# Tuning a minibinder against archease, swap by swap

The starting design is a 66-residue minibinder that lays two helices against protein archease from the channel catfish, Ictalurus punctatus. All structures and binding effects here are computed predictions, and experiments might disagree.

Target sequence: MNDRELDLTEAQKAIKAKYPAINKKYEYLDHTADVQLHSWGDTLEEAFEQCAMAMFGYMTDTETVEPIDTIEIESEGDDLESLLFHFLDDWLFKFSADAFFVPREVKVLQLDRMRFTIRSIGWGEEFNLAKHPQGTEVKAITYSAMQICDKEKPEIFAIIDI

Starting binder: QRFRITRAQRRELEKLIRQFIDSLRKLVKILIRRGGDSEVAIQNFIYFLRVTIYHFIHRVRRVLGL

Predicted complex (target, then binder):
């Protein structure tokens, strides 16, 4: 399943050429009217990171984002599923309403599986349509069909409302 | 149908309203900083105005259990 291709300006292409290609460990799956994010990693922490990046990659081309600012977020839940929900929702909030921030990269600094807390950091910048291409807006995170697999291949499935 | 807001729900809604107003103020500042009469700066403002409104509505609905 191929990701969406966005039409890029010459300035946007120049930014992409300035940085190494992002190693994406996520994909988008067909799910009727919504989009299902599927991410993975060598650790559960990485699967969380890639799930956040899948969400932002649907809204823009994150390879046009320069890693010049940082934001740290602490999120919590009552179990792994609600922790994932709030982790994604807190990052979405930073974009949609707070700092209008888009990350090039998200890293999980600590995932506490006993307290269901997560501390994460993003490198990126303020979103700007003059610089970053417009993808599809993400309206909400959902619990629909959410799966968190923490075994041989840590992976995540999450449906976002578009 | 009767609709009532608990004290906890009221507190959450007041927080959301303050955040929404703060978001709008930030958007206006960004528009001014980026040249308020440029087409792309206006498009960016309208884009985030829509995004911020949808985010606010979604959060309000979640507080109210809708």
């Amino acid at each position: 399943m191929n990701d969406r291709e966005l039409d890029l300006t010459e300035a946007q292409k120049a930014i992409k050429a300035k940085y190494p290609a992002i190693n994406k460990k996520y994909e988008y799956l067909d799910h009727t009217a919504d989009v299902q994010l599927h991410s993975w990693g060598d650790t559960l922490e990485e699967a969380f990171e890639q799930c956040a990046m899948a969400m932002f990659g649907y809204m823009t081309d994150t390879e046009t984002v320069e890693p010049i600012d940082t934001i740290e977020i602490e999120s919590e839940g009552d179990d792994l599923e609600s922790l994932l929900f709030h982790f994604l929702d807190d990052w979405l909030f930073k974009f949609s309403a707070d700092a209008f921030f888009v990350p090039r990269e998200v890293k999980v600094l600590q995932l506490d599986r006993m307290r269901f807390t997560i501390r994460s950091i993003g490198w990126g910048e303020e979103f700007n349509l003059a610089k970053h291409p417009q993808g599809t807006e993400v309206k909400a995170i959902t619990y629909s069909a959410m799966q968190i697999c923490d075994k041989e291949k840590p992976e995540i499935f999450a449906i976002i409302d578009i | 149908q009767r609709f009532r807001i608990t004290r906890a729900q009221r507190r959450e809604l007041e927080k959301l309203i303050r955040q929404f107003i703060d978001s709008l103020r930030k958007l206006v500042k960004i528009l001014i900083r980026r040249g308020g009469d440029s087409e792309v700066a206006i498009q960016n403002f309208i884009y985030f105005l829509r995004v911020t409104i949808y985010h606010f509505i979604h959060r309000v609905r979640r507080v109210l259990g809708l």

On the binder's first helix, K26 pairs with target D98, while R33 and R34 pair with target E126. The second helix sets Y47 and F48 against target F95 and F127, then continues past target S96, F93 and D89. Throughout, residues numbered up to 66 are the binder's, and higher numbers are the target's.

## 1. N44W+F48Y+H55Y

Is N44W+F48Y+H55Y bad news for binding?

Result: No, predicted binding is about the same, and the starting design stays.

W44 trades a hydrogen bond to the backbone of target L129 for one to that of F127. Y48 keeps its aromatic packing and bonds to the F95 backbone, while Y55 exchanges A97 for L92. These trades seem to balance out.

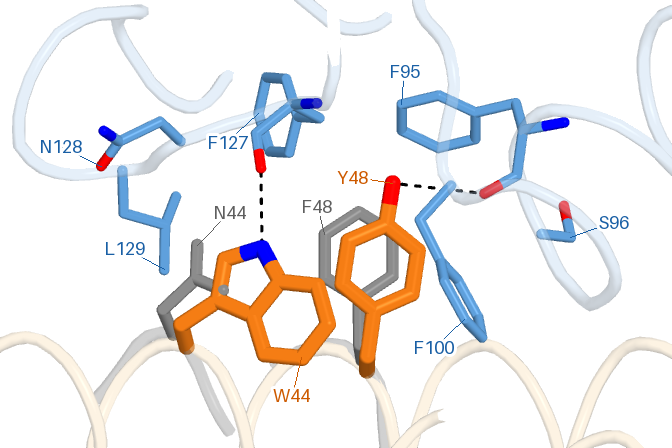
F48Y and N44W, with old side chains gray and new ones orange, beside target F95, F100, F127 and L129 in blue. Only one of the repeated predictions is pictured each time, with dashes for its possible hydrogen bonds; the discussion ignores those that don't recur across predictions.

## 2. Q19V+S23L+N44W

Would skipping Q19V+S23L+N44W mean missing a better binder?

Result: No, predicted binding falls sharply.

Q19, S23 and N44 originally contact target F93, A97 and L129, respectively. The new design cannot be placed reliably, so contacts offer no explanation. Since design 1 tolerates N44W, suspicion leans toward the first-helix swaps.

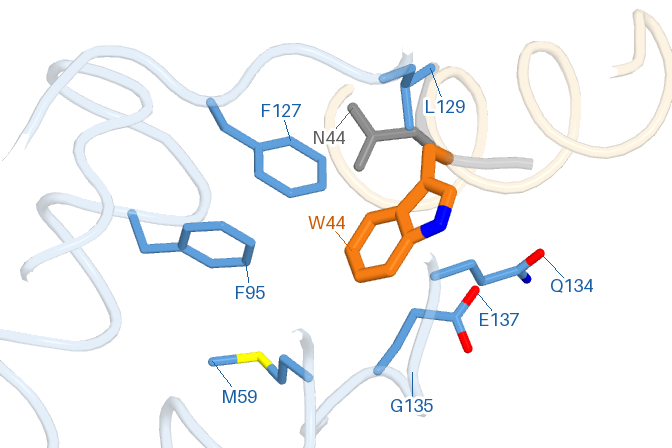
N44W near target F95, F127 and L129, with the old binder laid onto the new pose.

## 3. S23M+R33K+R34D

With only S23M+R33K+R34D changed, does binding stay the same?

Result: No, it is predicted to be far weaker.

M23 reaches target F93 but loses serine's bond to the A97 backbone, and K33 keeps the E126 salt bridge. D34 gives up all of arginine's contacts with E126, F127 and N128, and its negative charge may repel E126.

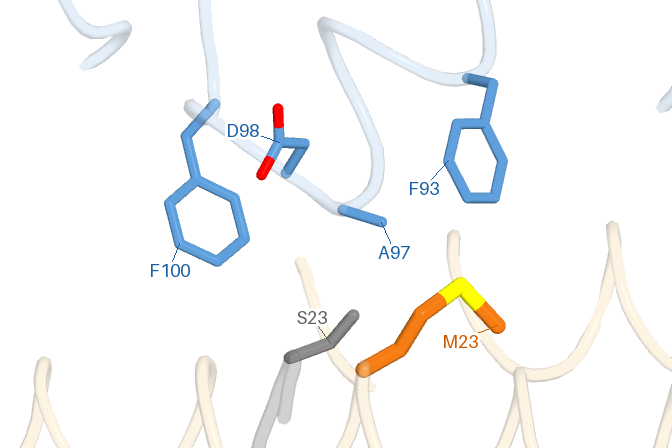
S23M beside target F93, A97, D98 and F100.

## 4. I30L+T52P+H55V

Does I30L+T52P+H55V hurt binding?

Result: Yes, modelled binding suffers badly.

L30 loses touch with target E126, and V55 meets only L92 where histidine covers F93, S96 and A97. P52 forfeits the hydrogen bond to the S96 backbone. Lacking a backbone NH, proline may also distort the second helix.

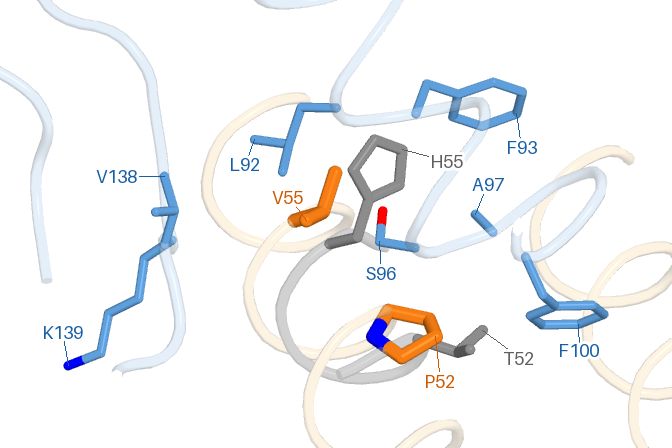
H55V and T52P near target L92, F93, S96 and A97.

## 5. F20Y+Y47F+R50K

If we drop F20Y+Y47F+R50K, do we lose a better binder?

Result: Yes, predicted binding improves, making this the best design so far.

Y20 rests against target F93 and A97, where F20 has no lasting contact. F47 keeps all of tyrosine's neighbours, suggesting the hydroxyl is dispensable, and K50 preserves the E137 salt bridge. Binder H55 and H58 also gain hydrogen bonds to D89. No single swap can claim the credit.

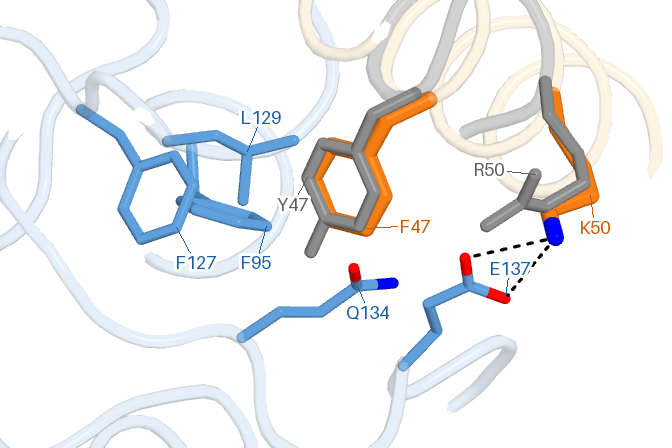
Y47F and R50K among target F95, F127, L129, Q134 and E137.

## 6. F48Q+R59H

Does binding hold steady when F48Q+R59H is added to design 5?

Result: No, computed binding decreases.

Q48 still touches target F95, F100 and F127, but a polar amide probably suits these rings less well than phenylalanine does. H59 replaces salt bridges to D89 and D90 with a hydrogen bond to D89, and leaves F93.

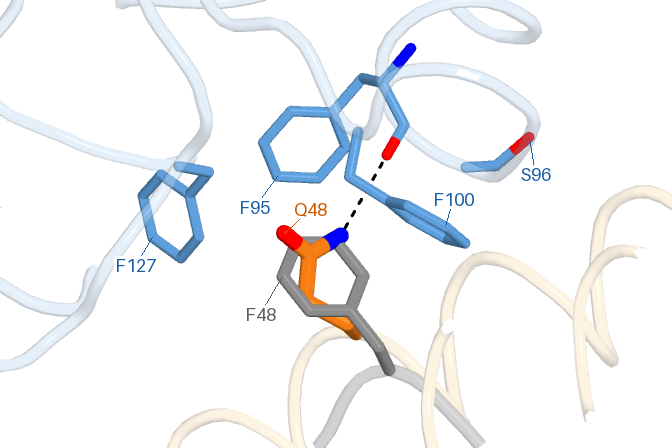
F48Q beside target F95, S96, F100 and F127.

## 7. S23G+I30R+R62H

Is S23G+I30R+R62H bad for binding?

Result: No, predicted binding rises slightly, and all three swaps carry forward.

R30 gives up isoleucine's contact with target F100 but bonds to the F127 backbone, and its positive charge plausibly suits neighbouring E126. G23 only grazes A97 and F100, while H62 stays against F85. Binder R34 loses its hydrogen bonds, which may limit the gain.

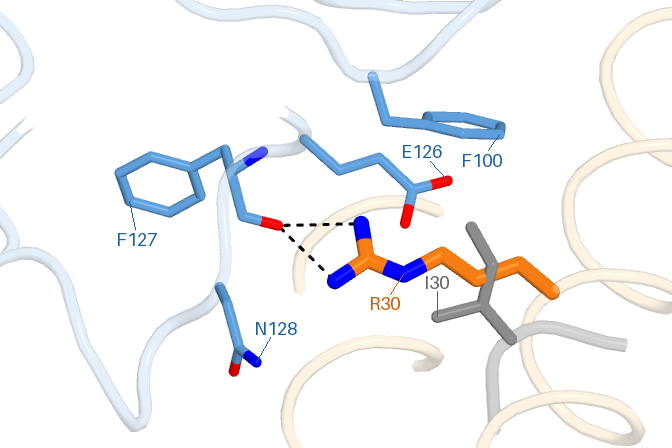
I30R near target F100, E126, F127 and N128.

## 8. R30K+T52R+H58Y

Would leaving out R30K+T52R+H58Y cost us a better binder?

Result: No, modelled binding is far weaker than for design 7.

K30 forms a salt bridge with target E126 but loses the F127 backbone bond. R52 touches A97 and abandons threonine's bond to S96. Because Y58 reproduces histidine's contacts, the other two swaps are likelier causes.

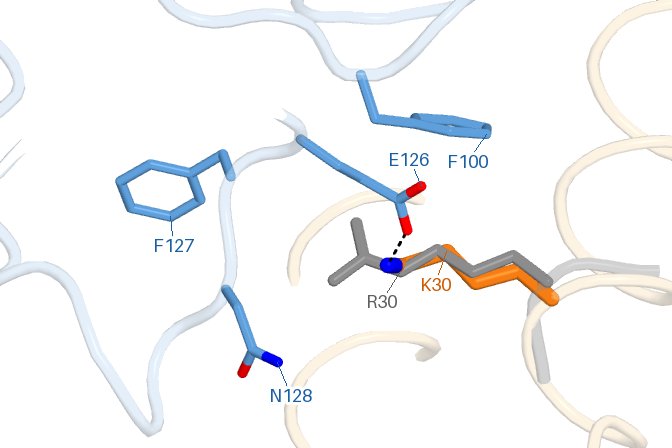
R30K beside target F100, E126 and F127.

## 9. Q19E+R34L

If Q19E+R34L is the only difference from design 7, is binding unchanged?

Result: Yes, predicted binding is about level, so design 7 stays.

Position 19 skims target F93 either way. L34 loses the E126 salt bridge and merely brushes N128, suggesting that bridge is expendable with binder R30 and R33 nearby.

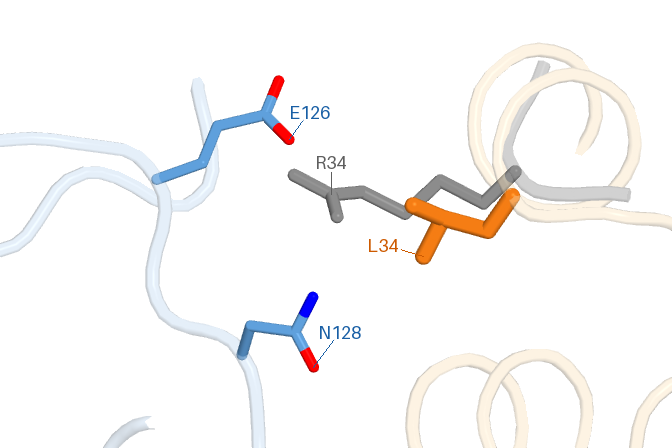
R34L near target E126 and N128.

## 10. R34Q+N44D+T52I

Does binding suffer with R34Q+N44D+T52I?

Result: Yes, it is predicted to weaken.

Q34 loses the salt bridge to target E126, D44 the hydrogen bonds to N128 and the L129 backbone, and I52 the bond to S96. Design 9 tolerates losing that bridge, which points toward positions 44 and 52, where neither new side chain can donate a hydrogen bond.

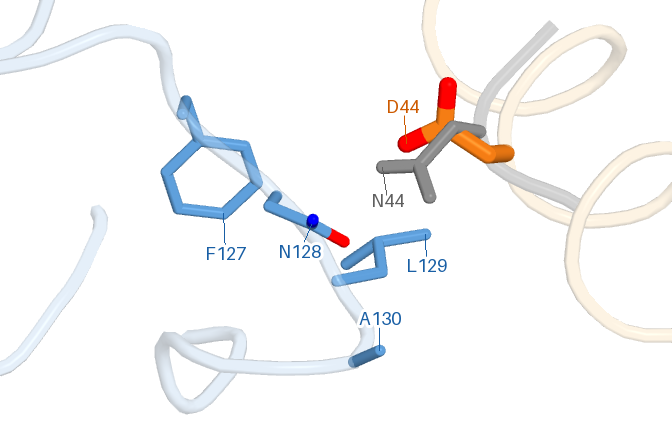
N44D beside target F127, N128, L129 and A130.

## 11. K26F+R30Y

Would passing over K26F+R30Y mean overlooking a stronger binder?

Result: No, computed binding drops steeply.

F26 lies against target A99 and F100 but cannot replace lysine's salt bridge to D98. Y30 retains arginine's contacts, although binder R33 loses its E126 bridge. Removing two positive charges beside these acidic loops is a plausible cause.

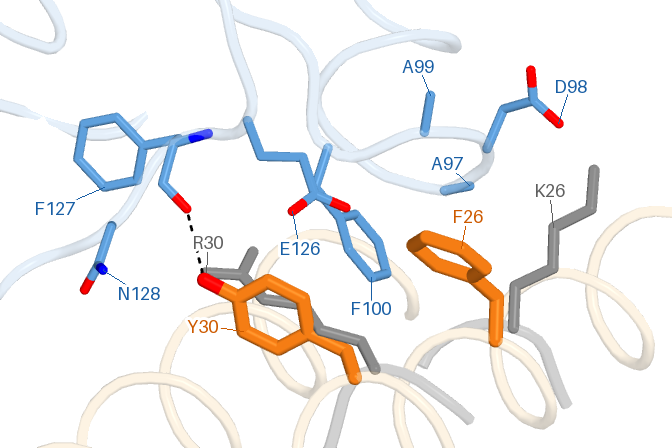
K26F and R30Y near target D98, F100, E126 and F127.

## 12. K26W+R34H+F47I

Does K26W+R34H+F47I leave binding where it is?

Result: No, predicted binding is much weaker.

W26 keeps contact with target F100 but loses the D98 salt bridge, and H34 loses the one to E126. I47 still meets L129, Q134 and E137, yet no longer reaches F95 or F127. Lost charge pairing and lost ring packing may both contribute.

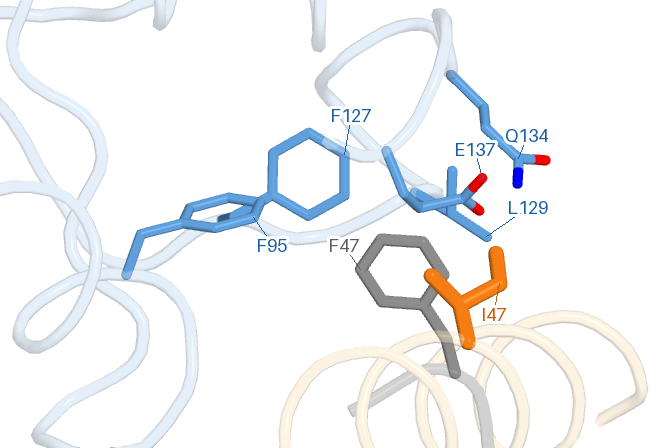
F47I among target F95, F127, L129, Q134 and E137.

## 13. N44Q+F48I

Is N44Q+F48I bad news for binding?

Result: Yes, modelled binding declines.

Q44 keeps the bond to the target's L129 backbone and trades the N128 bond for one to the F127 backbone, while binder R30 loses its own bond there. I48 no longer touches F95. Together with design 6, this suggests position 48 prefers a ring.

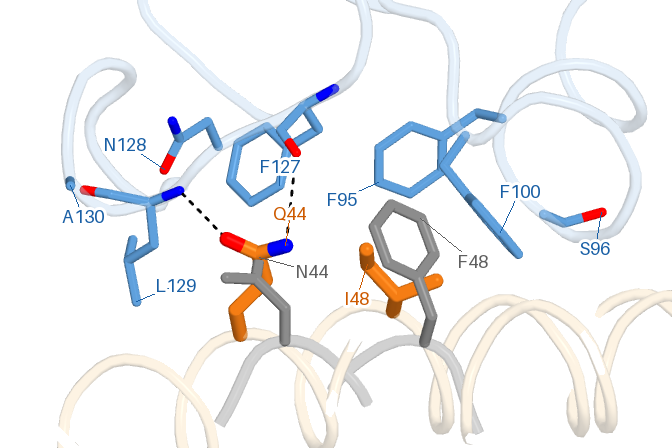
N44Q and F48I beside target F95, F100, F127, N128 and L129.

## 14. Q19E+I53T

Would discarding Q19E+I53T mean missing a better binder?

Result: Yes, predicted binding is slightly stronger, and this becomes the best design so far.

E19 settles against target F93, which Q19 only grazes, and position 53 has no stable target contact before or after. Binder H62 gains Y143, but Y20 leaves F93 and A97. These shifts do not clearly explain the gain.

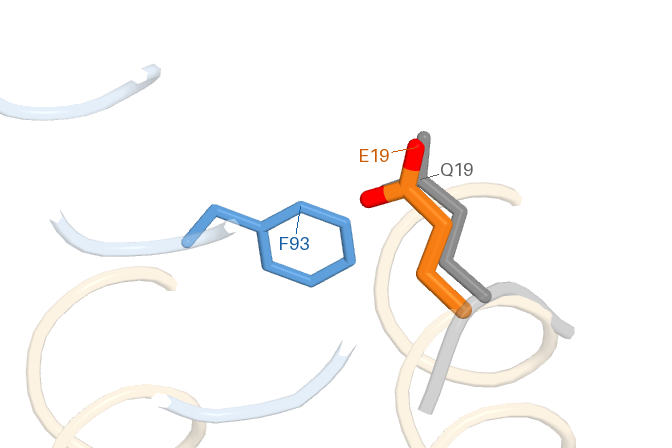
Q19E beside target F93.

## 15. E19Q+Q43L

With E19Q+Q43L as the only change to design 14, does binding remain the same?

Result: Yes, it is predicted to be about equal, and neither swap is kept.

Q19 sits against target F93 as E19 does, and position 43 only brushes L129 either way. The charge at position 19 appears to matter little.

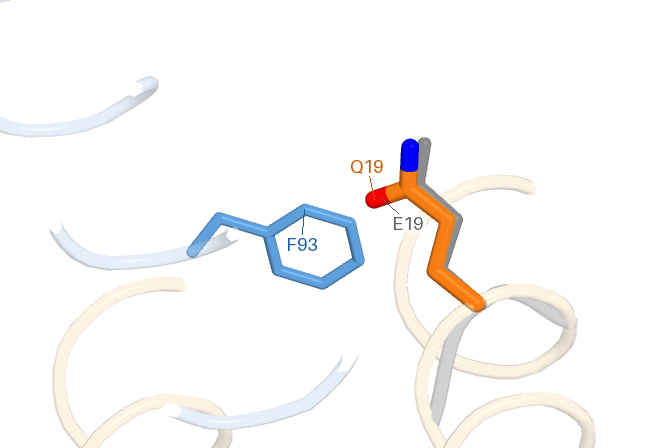
E19Q beside target F93.

## What this target wants from a binder

Design 14 is the best overall, carrying Q19E+F20Y+S23G+I30R+Y47F+R50K+I53T+R62H. It is predicted to bind far better than the start, with a confidently modelled interface.

Final binder: QRFRITRAQRRELEKLIREYIDGLRKLVKRLIRRGGDSEVAIQNFIFFLKVTTYHFIHRVRHVLGL

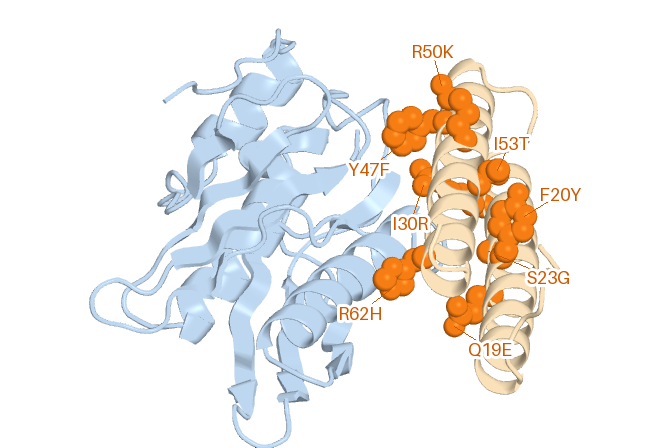
The whole final complex, with the target pale blue, the binder pale orange and side chains that differ from the start as orange spheres.

Every design combines swaps, so lessons about single positions are inferences. The predictions favor aromatic rings at binder positions 47 and 48, against the target patch formed by F95, F100 and F127. Phenylalanine serves at both, and tyrosine is tolerated.

Beside that core, they favor threonine at 52, bonded to the target's S96 backbone, and a hydrogen-bond donor such as asparagine at 44. They also favor positive charges facing the target's acids: K26 at D98, R30 and R33 at E126, and R59 at D89. Positions 19 and 43 look more forgiving.

The changes to avoid, judging by the designs with weaker predicted binding, are removing either core ring, replacing T52 with proline or a bulkier residue, trading K26 for an aromatic, and placing aspartate at 34 or 44.